Side-chain substitutions in a minibinder designed against archaeal ribosomal protein eL14

The target was eL14, a protein of the large ribosomal subunit in Archaea, and the binder was a helical miniprotein of 94 residues.

Target sequence: MSAIEIGRVCVKTKGREAGKRCVVVDIIDKNFVIASGPKELTGIKRRRVNINHLEPTEEKINIKRNTTDEEIRELLEKEEKKT

Starting binder sequence: GPDDEEVDRLLRGFTPEEVDEIMDHAQDEEDIKEIRDRRVRRAARRLYRRFRRRYPGERDFEREDRRGARSFLIVFARFLRRFMERRARRRRRR

Predicted complex (target, then binder):
């Protein structure tokens, strides 16, 4: 069972970007996080997202809070290579 | 406080669905442009510009310690959440 936390890869479940993957980059409070696809990988730009609109996956990358989209992209590409 | 009162004033008269759209899109100018209803788009833009100026975030605080400043997205989300809670309480009384 996966938790919503910094570095967690999630799938958006609502809105125009539903079905697309993003990474939690910061936790604002019990209702909102900041997430990024990043845009060049999944189309989701860095933005505020309601936690209830996210489905966590088993995938997690090791990032610091508010890291850059470039670092996220590099880590996601490494994760894809392992599989 | 006065920013909460401004949020109340600017969002008065919008449905919960319209407020949700404002909250989702009032994060940058490109998102705001995607709102189709002109009245909703105008409100989102006014809120965005007001809070962007008041709480500019990392871009306008490069010399200040980021530990004492929050990004625009975080601060704005908190004001919008408080608005939703206040509106829900008022509807229960009426």
């Amino acid at each position: 069972m996966s938790a919503i936390e910094i570095g967690r890869v999630c799938v958006k479940t609502k809105g125009r970007e539903a079905g697309k993957r993003c990474v939690v980059v910061d936790i604002i409070d019990k209702n909102f996080v900041i997430a990024s696809g990043p845009k060049e990988l999944t189309g989701i730009k860095r933005r505020r997202v309601n936690i209830n609109h996210l489905e966590p996956t088993e995938e997690k990358i090791n990032i610091k809070r508010n890291t850059t989209d470039e670092e996220i992209r590099e880590l996601l590409e490494k994760e894809e290579k392992k599989t | 406080g006065p920013d909460d009162e401004e949020v109340d004033r600017l969002l008065r008269g919008f449905t919960p669905e319209e407020v949700d759209e404002i909250m989702d899109h009032a994060q940058d100018e490109e998102d705001i442009k995607e709102i189709r209803d002109r009245r909703v788009r105008r409100a989102a833009r006014r809120l965005y510009r007001r809070f962007r100026r008041r709480y500019p975030g990392e871009r306008d605080f490069e010399r200040e310690d980021r530990r004492g400043a929050r990004s625009f997205l975080i601060v704005f989300a908190r004001f919008l959440r408080r608005f939703m809670e206040r509106r829900a309480r008022r509807r229960r009384r009426r």

The site on the target combined strands with neighbouring loops. Its strands presented the hydrophobic Ile28, Phe32 and Ile34, the acidic Asp26 and Asp29, and the basic Arg47 and Arg48, while the loops added further basic residues, including Arg16 and Lys45. The starting binder approached it with an acidic stretch spanning its second and third helices and with one face of its fifth helix.

All structures and changes in binding described here were computational predictions, and none was checked by experiment. Each variant was compared with the parent sequence, meaning the best design up to that point. Substitutions always refer to the binder.

The substitution p.Asp31Lys lowered predicted affinity. In the parent sequence, Asp31 of the third helix formed a salt bridge with target Arg47. The variant could not be placed reliably on the target, but lysine would have turned an attraction into a repulsion, which probably accounted for the result.

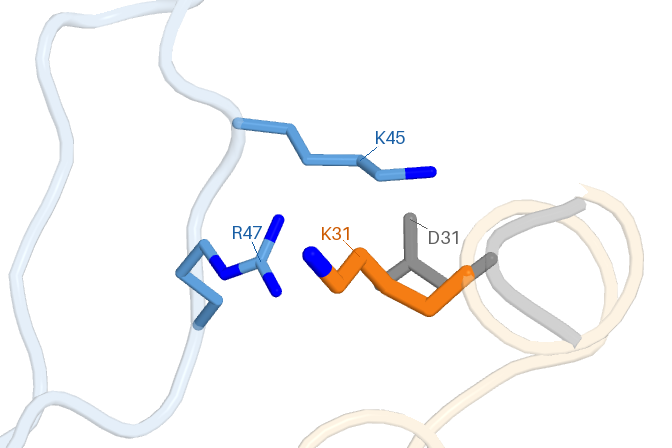
Close-up of p.Asp31Lys laid onto the parent pose, with the old side chain in gray, the new one in orange and target Lys45 and Arg47 in blue. Dashes in these pictures mark polar contacts in a single prediction; some don't hold up in repeat predictions, and the text doesn't count them.

With p.Gln27Glu, predicted affinity was lower. Gln27, in the loop after the second helix, had rested against target Arg47 and Arg48 and hydrogen-bonded to the backbone of Arg48. No dependable pose emerged. Although an acid might seem suited to these arginines, glutamate lacks the amide hydrogen-bond donor of glutamine, and that donor may have mattered more than charge.

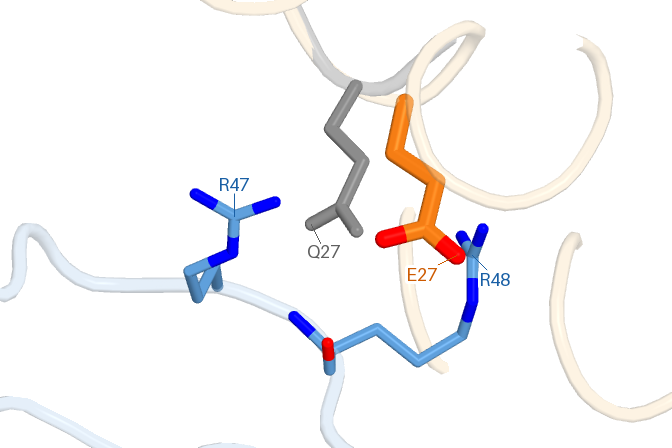
Close-up of p.Gln27Glu laid onto the parent pose, with target Arg47 and Arg48.

Together, p.Gln27Lys, p.Asp28Lys, p.Leu73Ile and p.Arg78Val were predicted to destabilize the complex greatly. Besides the contacts of Gln27, the parent had a salt bridge from Asp28 to target Lys45 and packing of Leu73 against target Ile34 and Arg47; Arg78 only grazed the target. Adding lysines opposite a basic surface was plausibly costly, but the binding mode was uncertain and no substitution could be singled out.

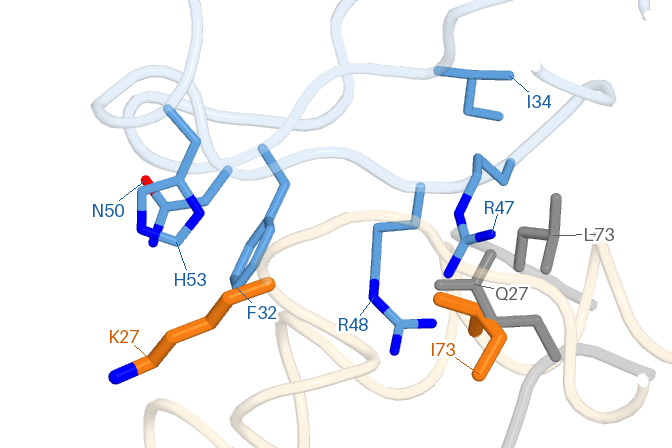
Close-up of p.Leu73Ile and p.Gln27Lys laid onto the parent pose, with target residues including Ile34, Arg47 and Arg48.

On its own, p.Leu73Ile gave a lower predicted affinity, and the variant had no trustworthy pose. Isoleucine is as large and hydrophobic as leucine but branches nearer the backbone. The surface formed by target Ile34 and Arg47 therefore seemed to select for shape as well as hydrophobicity.

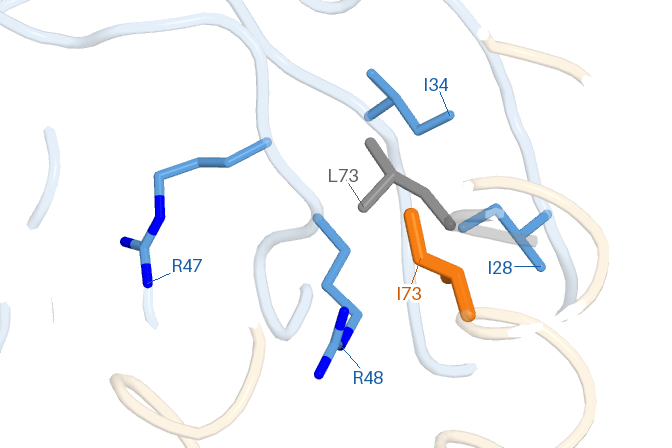
Close-up of p.Leu73Ile with target Ile28, Ile34, Arg47 and Arg48.

Predicted affinity was essentially unchanged by p.Glu62Asp. Neither acid at this loop position made a persistent contact with the target. Contacts appeared elsewhere, including a salt bridge from binder Glu85 to target Lys30, but brought no net benefit, and the starting design remained the parent.

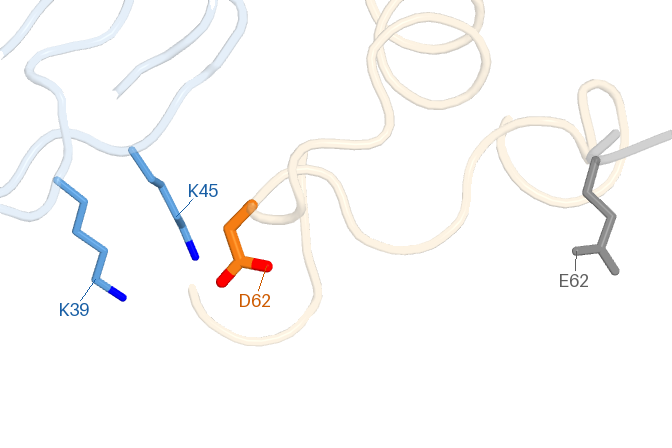
Close-up of p.Glu62Asp with target Lys39 and Lys45, the old binder laid onto the new pose.

The combination of p.Arg66Leu, p.Gly68Ala, p.Phe76Asn and p.Arg81Asn, all in the fifth helix, was predicted to stabilize the complex. Positions 66 and 76 had previously made no lasting contact; now Leu66 packed against target Arg46 and Thr68, and Asn76 hydrogen-bonded to target Arg48. Asn81 exchanged the arginine's salt bridge with target Asp29 for hydrogen bonds to Asp29 and Asn31 and packing on Phe32. Ala68 stayed out of contact, though alanine generally favors a helix more than glycine does.

The unchanged binder Arg70 also gained a salt bridge to target Asp26 and packing on Ile34, while coming close to the like charge of Arg65. Broader engagement of the helix probably explained the gain, which could not be apportioned among the substitutions. All four were carried forward in the new parent sequence.

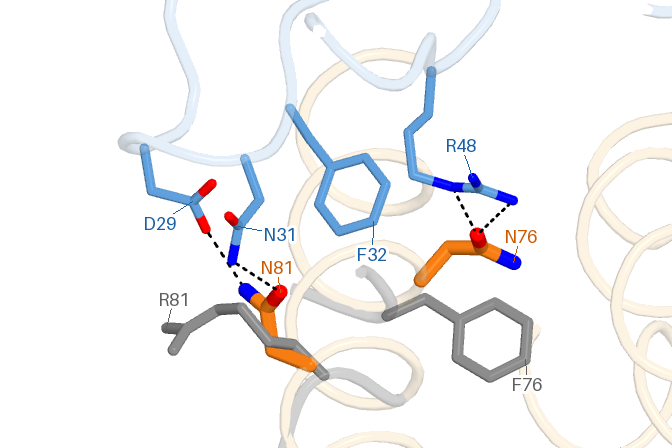
Close-up of p.Arg81Asn and p.Phe76Asn with target Asp29, Asn31, Phe32 and Arg48.

The substitution p.Arg54Glu left predicted affinity about the same and was not retained. This position in the fourth helix had no stable contact with the target as either residue, which presumably explained its tolerance of a charge reversal.

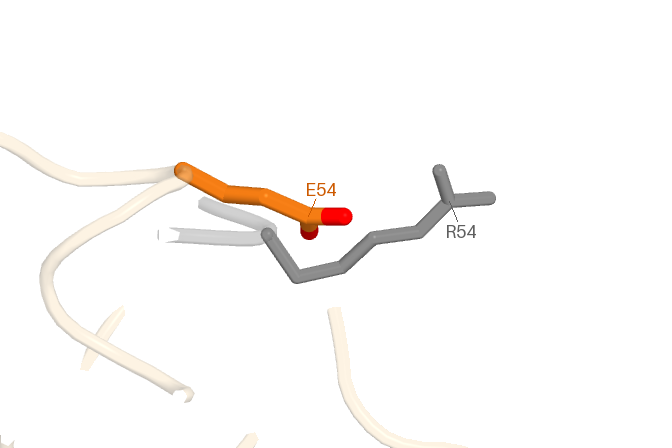
Close-up of p.Arg54Glu, the old binder laid onto the new pose, with no target residue near enough to be drawn.

For p.Glu34Lys, predicted affinity was much lower. Glu34 of the third helix had formed a salt bridge with target Arg16. The variant's position on the target was unresolved, but the result resembled that at position 31 and suggested that this basic region repelled an added positive charge.

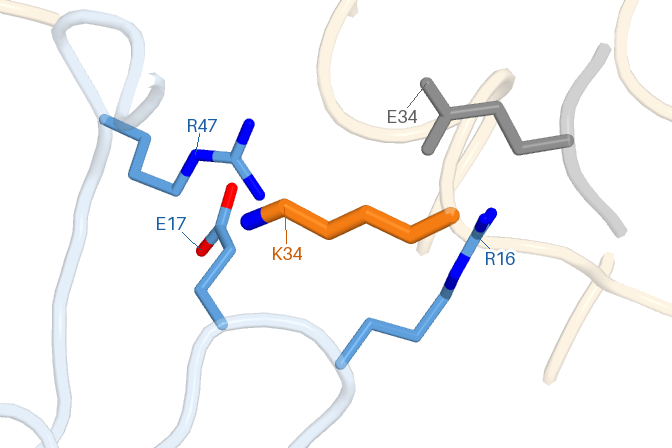
Close-up of p.Glu34Lys laid onto the parent pose, with target Arg16, Glu17 and Arg47.

Introducing p.Asp24Phe was predicted to destabilize the complex. Asp24 of the second helix made only glancing contact with target Arg47 and Arg48 in this parent. Phenylalanine packed on Arg47, but the salt bridge between binder Glu34 and target Arg16 disappeared. The added packing apparently did not compensate for that loss and for removing a negative charge near the arginines.

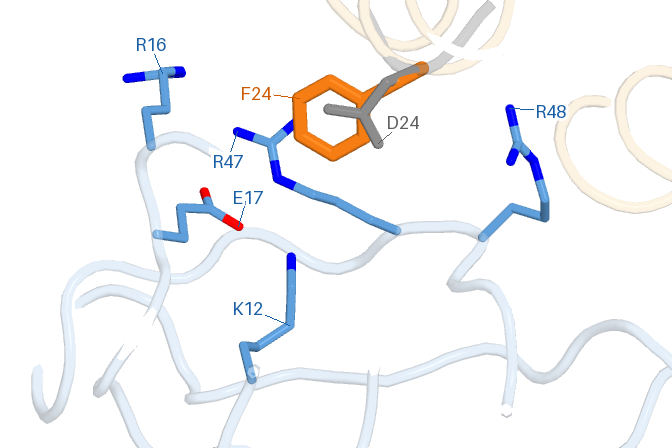
Close-up of p.Asp24Phe with target residues including Arg16, Arg47 and Arg48.

A variant carrying p.Asp24Asn, p.Arg67Leu, p.Leu73Val and p.Ile74Glu had a far lower predicted affinity. Asp24 and Arg67 had been marginal contacts, whereas Leu73 lay against target Ile34 and Arg47, and Ile74 against target Ile28. Shortening one hydrophobic side chain and charging its neighbor could have undermined this packing, although no reliable model was available to separate the effects.

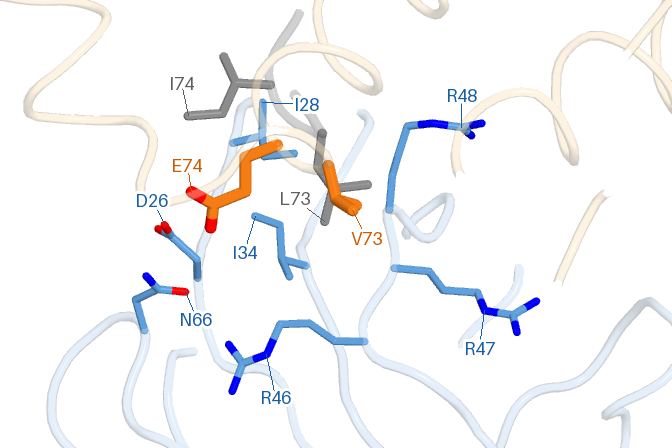
Close-up of p.Leu73Val and p.Ile74Glu laid onto the parent pose, with target residues including Ile28, Ile34 and Arg47.

With p.Leu80Val, predicted affinity was much higher. Both residues packed against target Phe32 from the fifth helix, so the contacts alone did not explain the size of the change. The shorter valine may have let the helix sit more comfortably against the aromatic ring. This variant became the parent sequence.

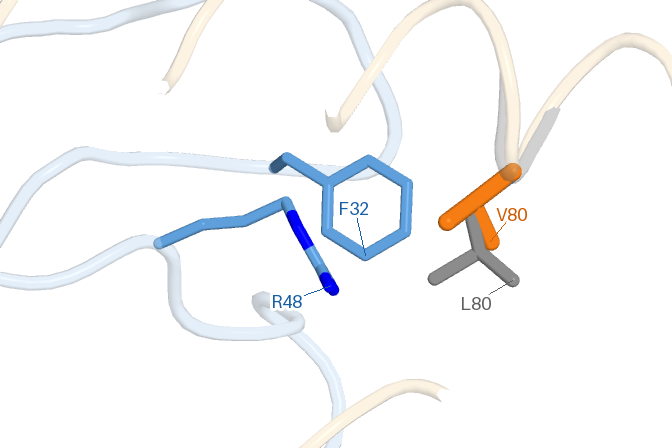
Close-up of p.Leu80Val with target Phe32 and Arg48.

The set p.Asp24Met, p.Glu30Phe, p.Glu34Ile and p.Ile74Val was predicted to destabilize the complex strongly. In the new parent, Asp24, Glu30 and Glu34 formed salt bridges with target Arg47, Lys45 and Arg16, respectively, and Ile74 still packed on target Ile28. The variant could not be positioned with confidence. Loss of charge complementarity was a likely cause, though the smaller residue at position 74 may have contributed.

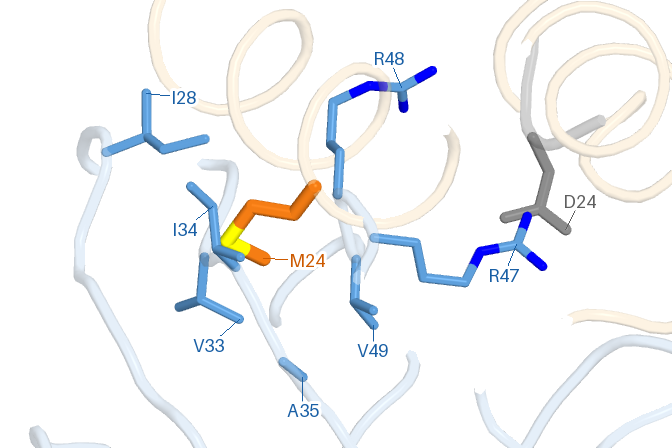
Close-up of p.Asp24Met laid onto the parent pose, with target residues including Ile34, Arg47 and Arg48.

Predicted affinity was lower after p.Asp31Trp. Asp31 now formed salt bridges with both target Arg16 and Arg47. Tryptophan packed against the same residues without pairing with their charges, and binder His25 lost its hydrogen bond to Arg16. Taken with the lysine variant, this suggested that position 31 needed its negative charge.

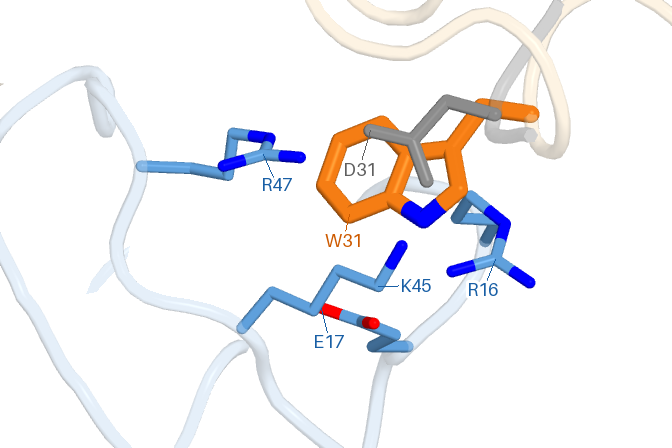
Close-up of p.Asp31Trp with target Arg16, Glu17, Lys45 and Arg47.

The substitution p.Leu73Gln lowered predicted affinity sharply. Glutamine kept contact with target Ile34, shifted its other packing from Arg47 to Arg48, and hydrogen-bonded to the Arg48 backbone. Elsewhere, binder Leu66 lost its backbone hydrogen bond to target Asn66 and its packing on Thr68, and binder His25 lost its bond to target Arg16. As with isoleucine, the result implied that the particular nonpolar shape of leucine helped seat the helix.

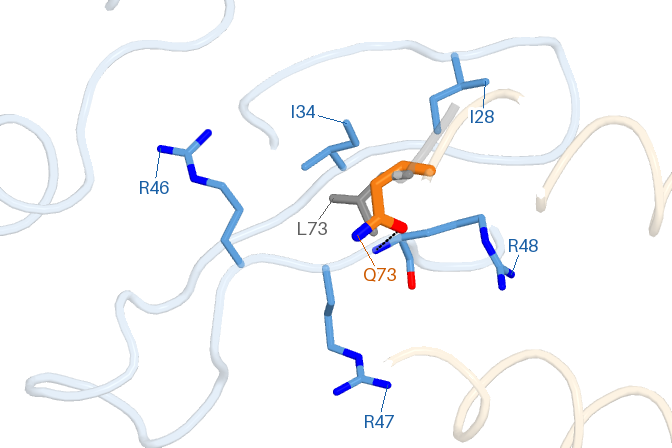
Close-up of p.Leu73Gln with target Ile28, Ile34, Arg46, Arg47 and Arg48.

Combining p.Met23Leu, p.Gln27Phe, p.Leu66Arg and p.Ala77Gln gave a much lower predicted affinity. Met23 and Gln27 had both hydrogen-bonded to target Arg48, Leu66 had packed on target Arg46, Asn66 and Thr68, and Ala77 had fitted against target Ile28, Phe32 and Arg48. The variant's pose was uncertain. Loss of the Gln27 amide, a positive charge beside Arg46 and crowding at position 77 were all possible causes.

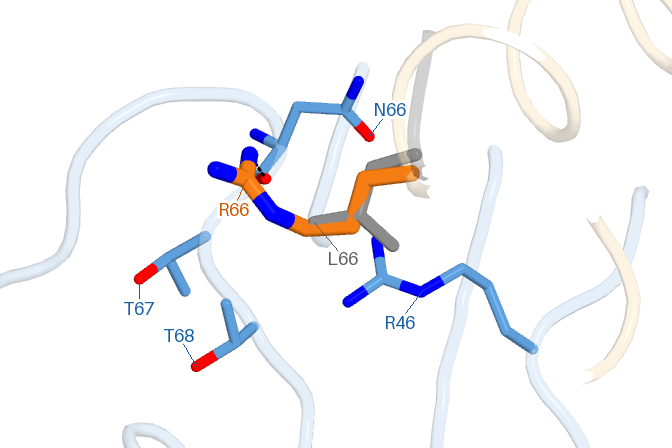
Close-up of p.Leu66Arg with target Arg46, Asn66, Thr67 and Thr68.

A large destabilization of the complex was predicted for p.Asp24Trp. Aspartate had engaged target Arg47 through a backbone hydrogen bond and a salt bridge, whereas tryptophan packed on target Phe32 and Asn50. Binder Asn76 gained packing on target Arg48, and binder Leu66 lost packing on target Asn66. As with phenylalanine, aromatic contact seemed a poor exchange for an acid here.

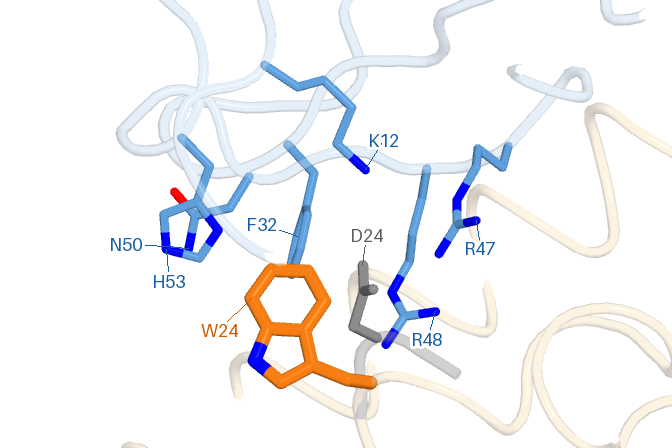
Close-up of p.Asp24Trp with target residues including Phe32, Arg47 and Asn50.

With p.Gln27Leu, p.Asp28Ile, p.Glu64Thr and p.Ile74Met, predicted affinity fell markedly. Leu27 and Ile28 of the binder no longer held target Arg48 and Lys45, Met74 only brushed target Ile28, and position 64 remained out of contact. The binder also shifted, losing the packing of its Glu34 on target Arg16 and its Arg70 on target Ile34. The polar loop may have helped fix the orientation, but its role was not isolated.

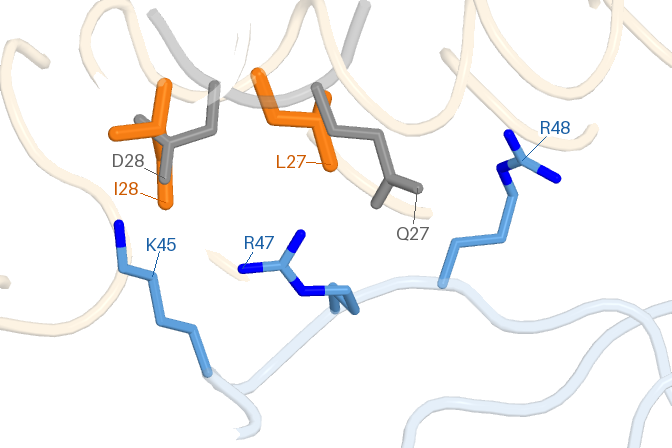
Close-up of p.Gln27Leu and p.Asp28Ile with target Lys45, Arg47 and Arg48.

The substitution p.Met23Tyr was predicted to stabilize the complex. Tyrosine kept the backbone hydrogen bond from this second-helix position to target Arg48, and binder Met84 gained packing on target Phe32. However, binder His25 and Asp31 lost their bonds to target Arg16, and binder Arg70 its packing on target Ile34. These mixed changes offered no clear explanation for the gain. The substitution was retained.

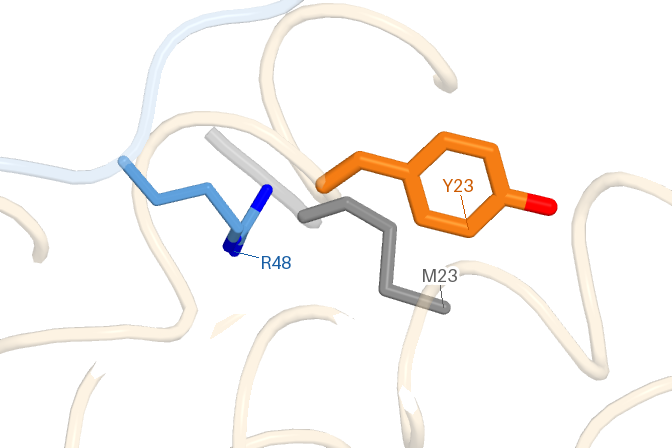
Close-up of p.Met23Tyr with target Arg48.

The best design overall thus carried p.Met23Tyr, p.Arg66Leu, p.Gly68Ala, p.Phe76Asn, p.Leu80Val and p.Arg81Asn. Its predicted affinity was much higher than that of the starting design, and its interface was modelled with confidence.

Final binder sequence: GPDDEEVDRLLRGFTPEEVDEIYDHAQDEEDIKEIRDRRVRRAARRLYRRFRRRYPGERDFEREDLRAARSFLIVNARFVNRFMERRARRRRRR

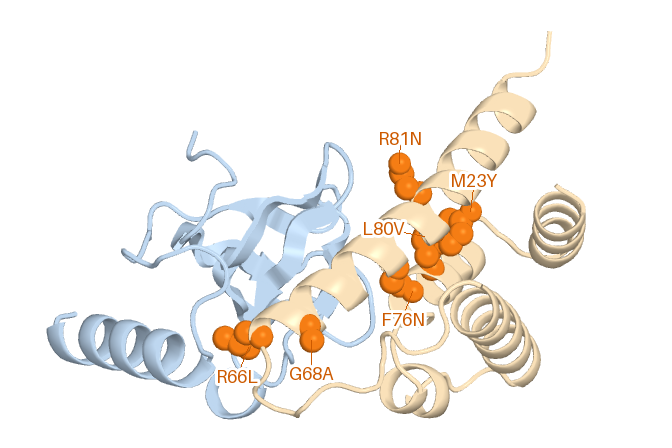
The final complex, with the target in pale blue, the binder in pale orange and the side chains that differ from the start as orange spheres.

Overall, the predictions favored an acidic stretch facing the target's basic residues. In the final model, binder Asp20 paired with target Lys14, binder Asp28, Glu30 and Asp31 with target Lys45, and Asp31 also with target Arg47. Single substitutions supported keeping acids at binder positions 24, 31 and 34, although Glu34 was not among the final contacts. Position 27 preferred neutral glutamine, which bonded to the backbone of target Arg48, and position 23 preferred tyrosine to methionine.

Along the fifth helix, the predictions favored closely fitted nonpolar side chains: Leu73 against target Ile34 and Arg47, and Val80 against target Phe32. Binder Ile74 and Ala77 covered target Ile28, Met84 added packing on Phe32, and Leu66, Arg70, Asn76 and Asn81 extended the interface, although none of these was tested alone. The changes to avoid were lysines or bulky aromatics in place of the interface acids, glutamate in place of Gln27, and a differently branched or polar residue in place of Leu73.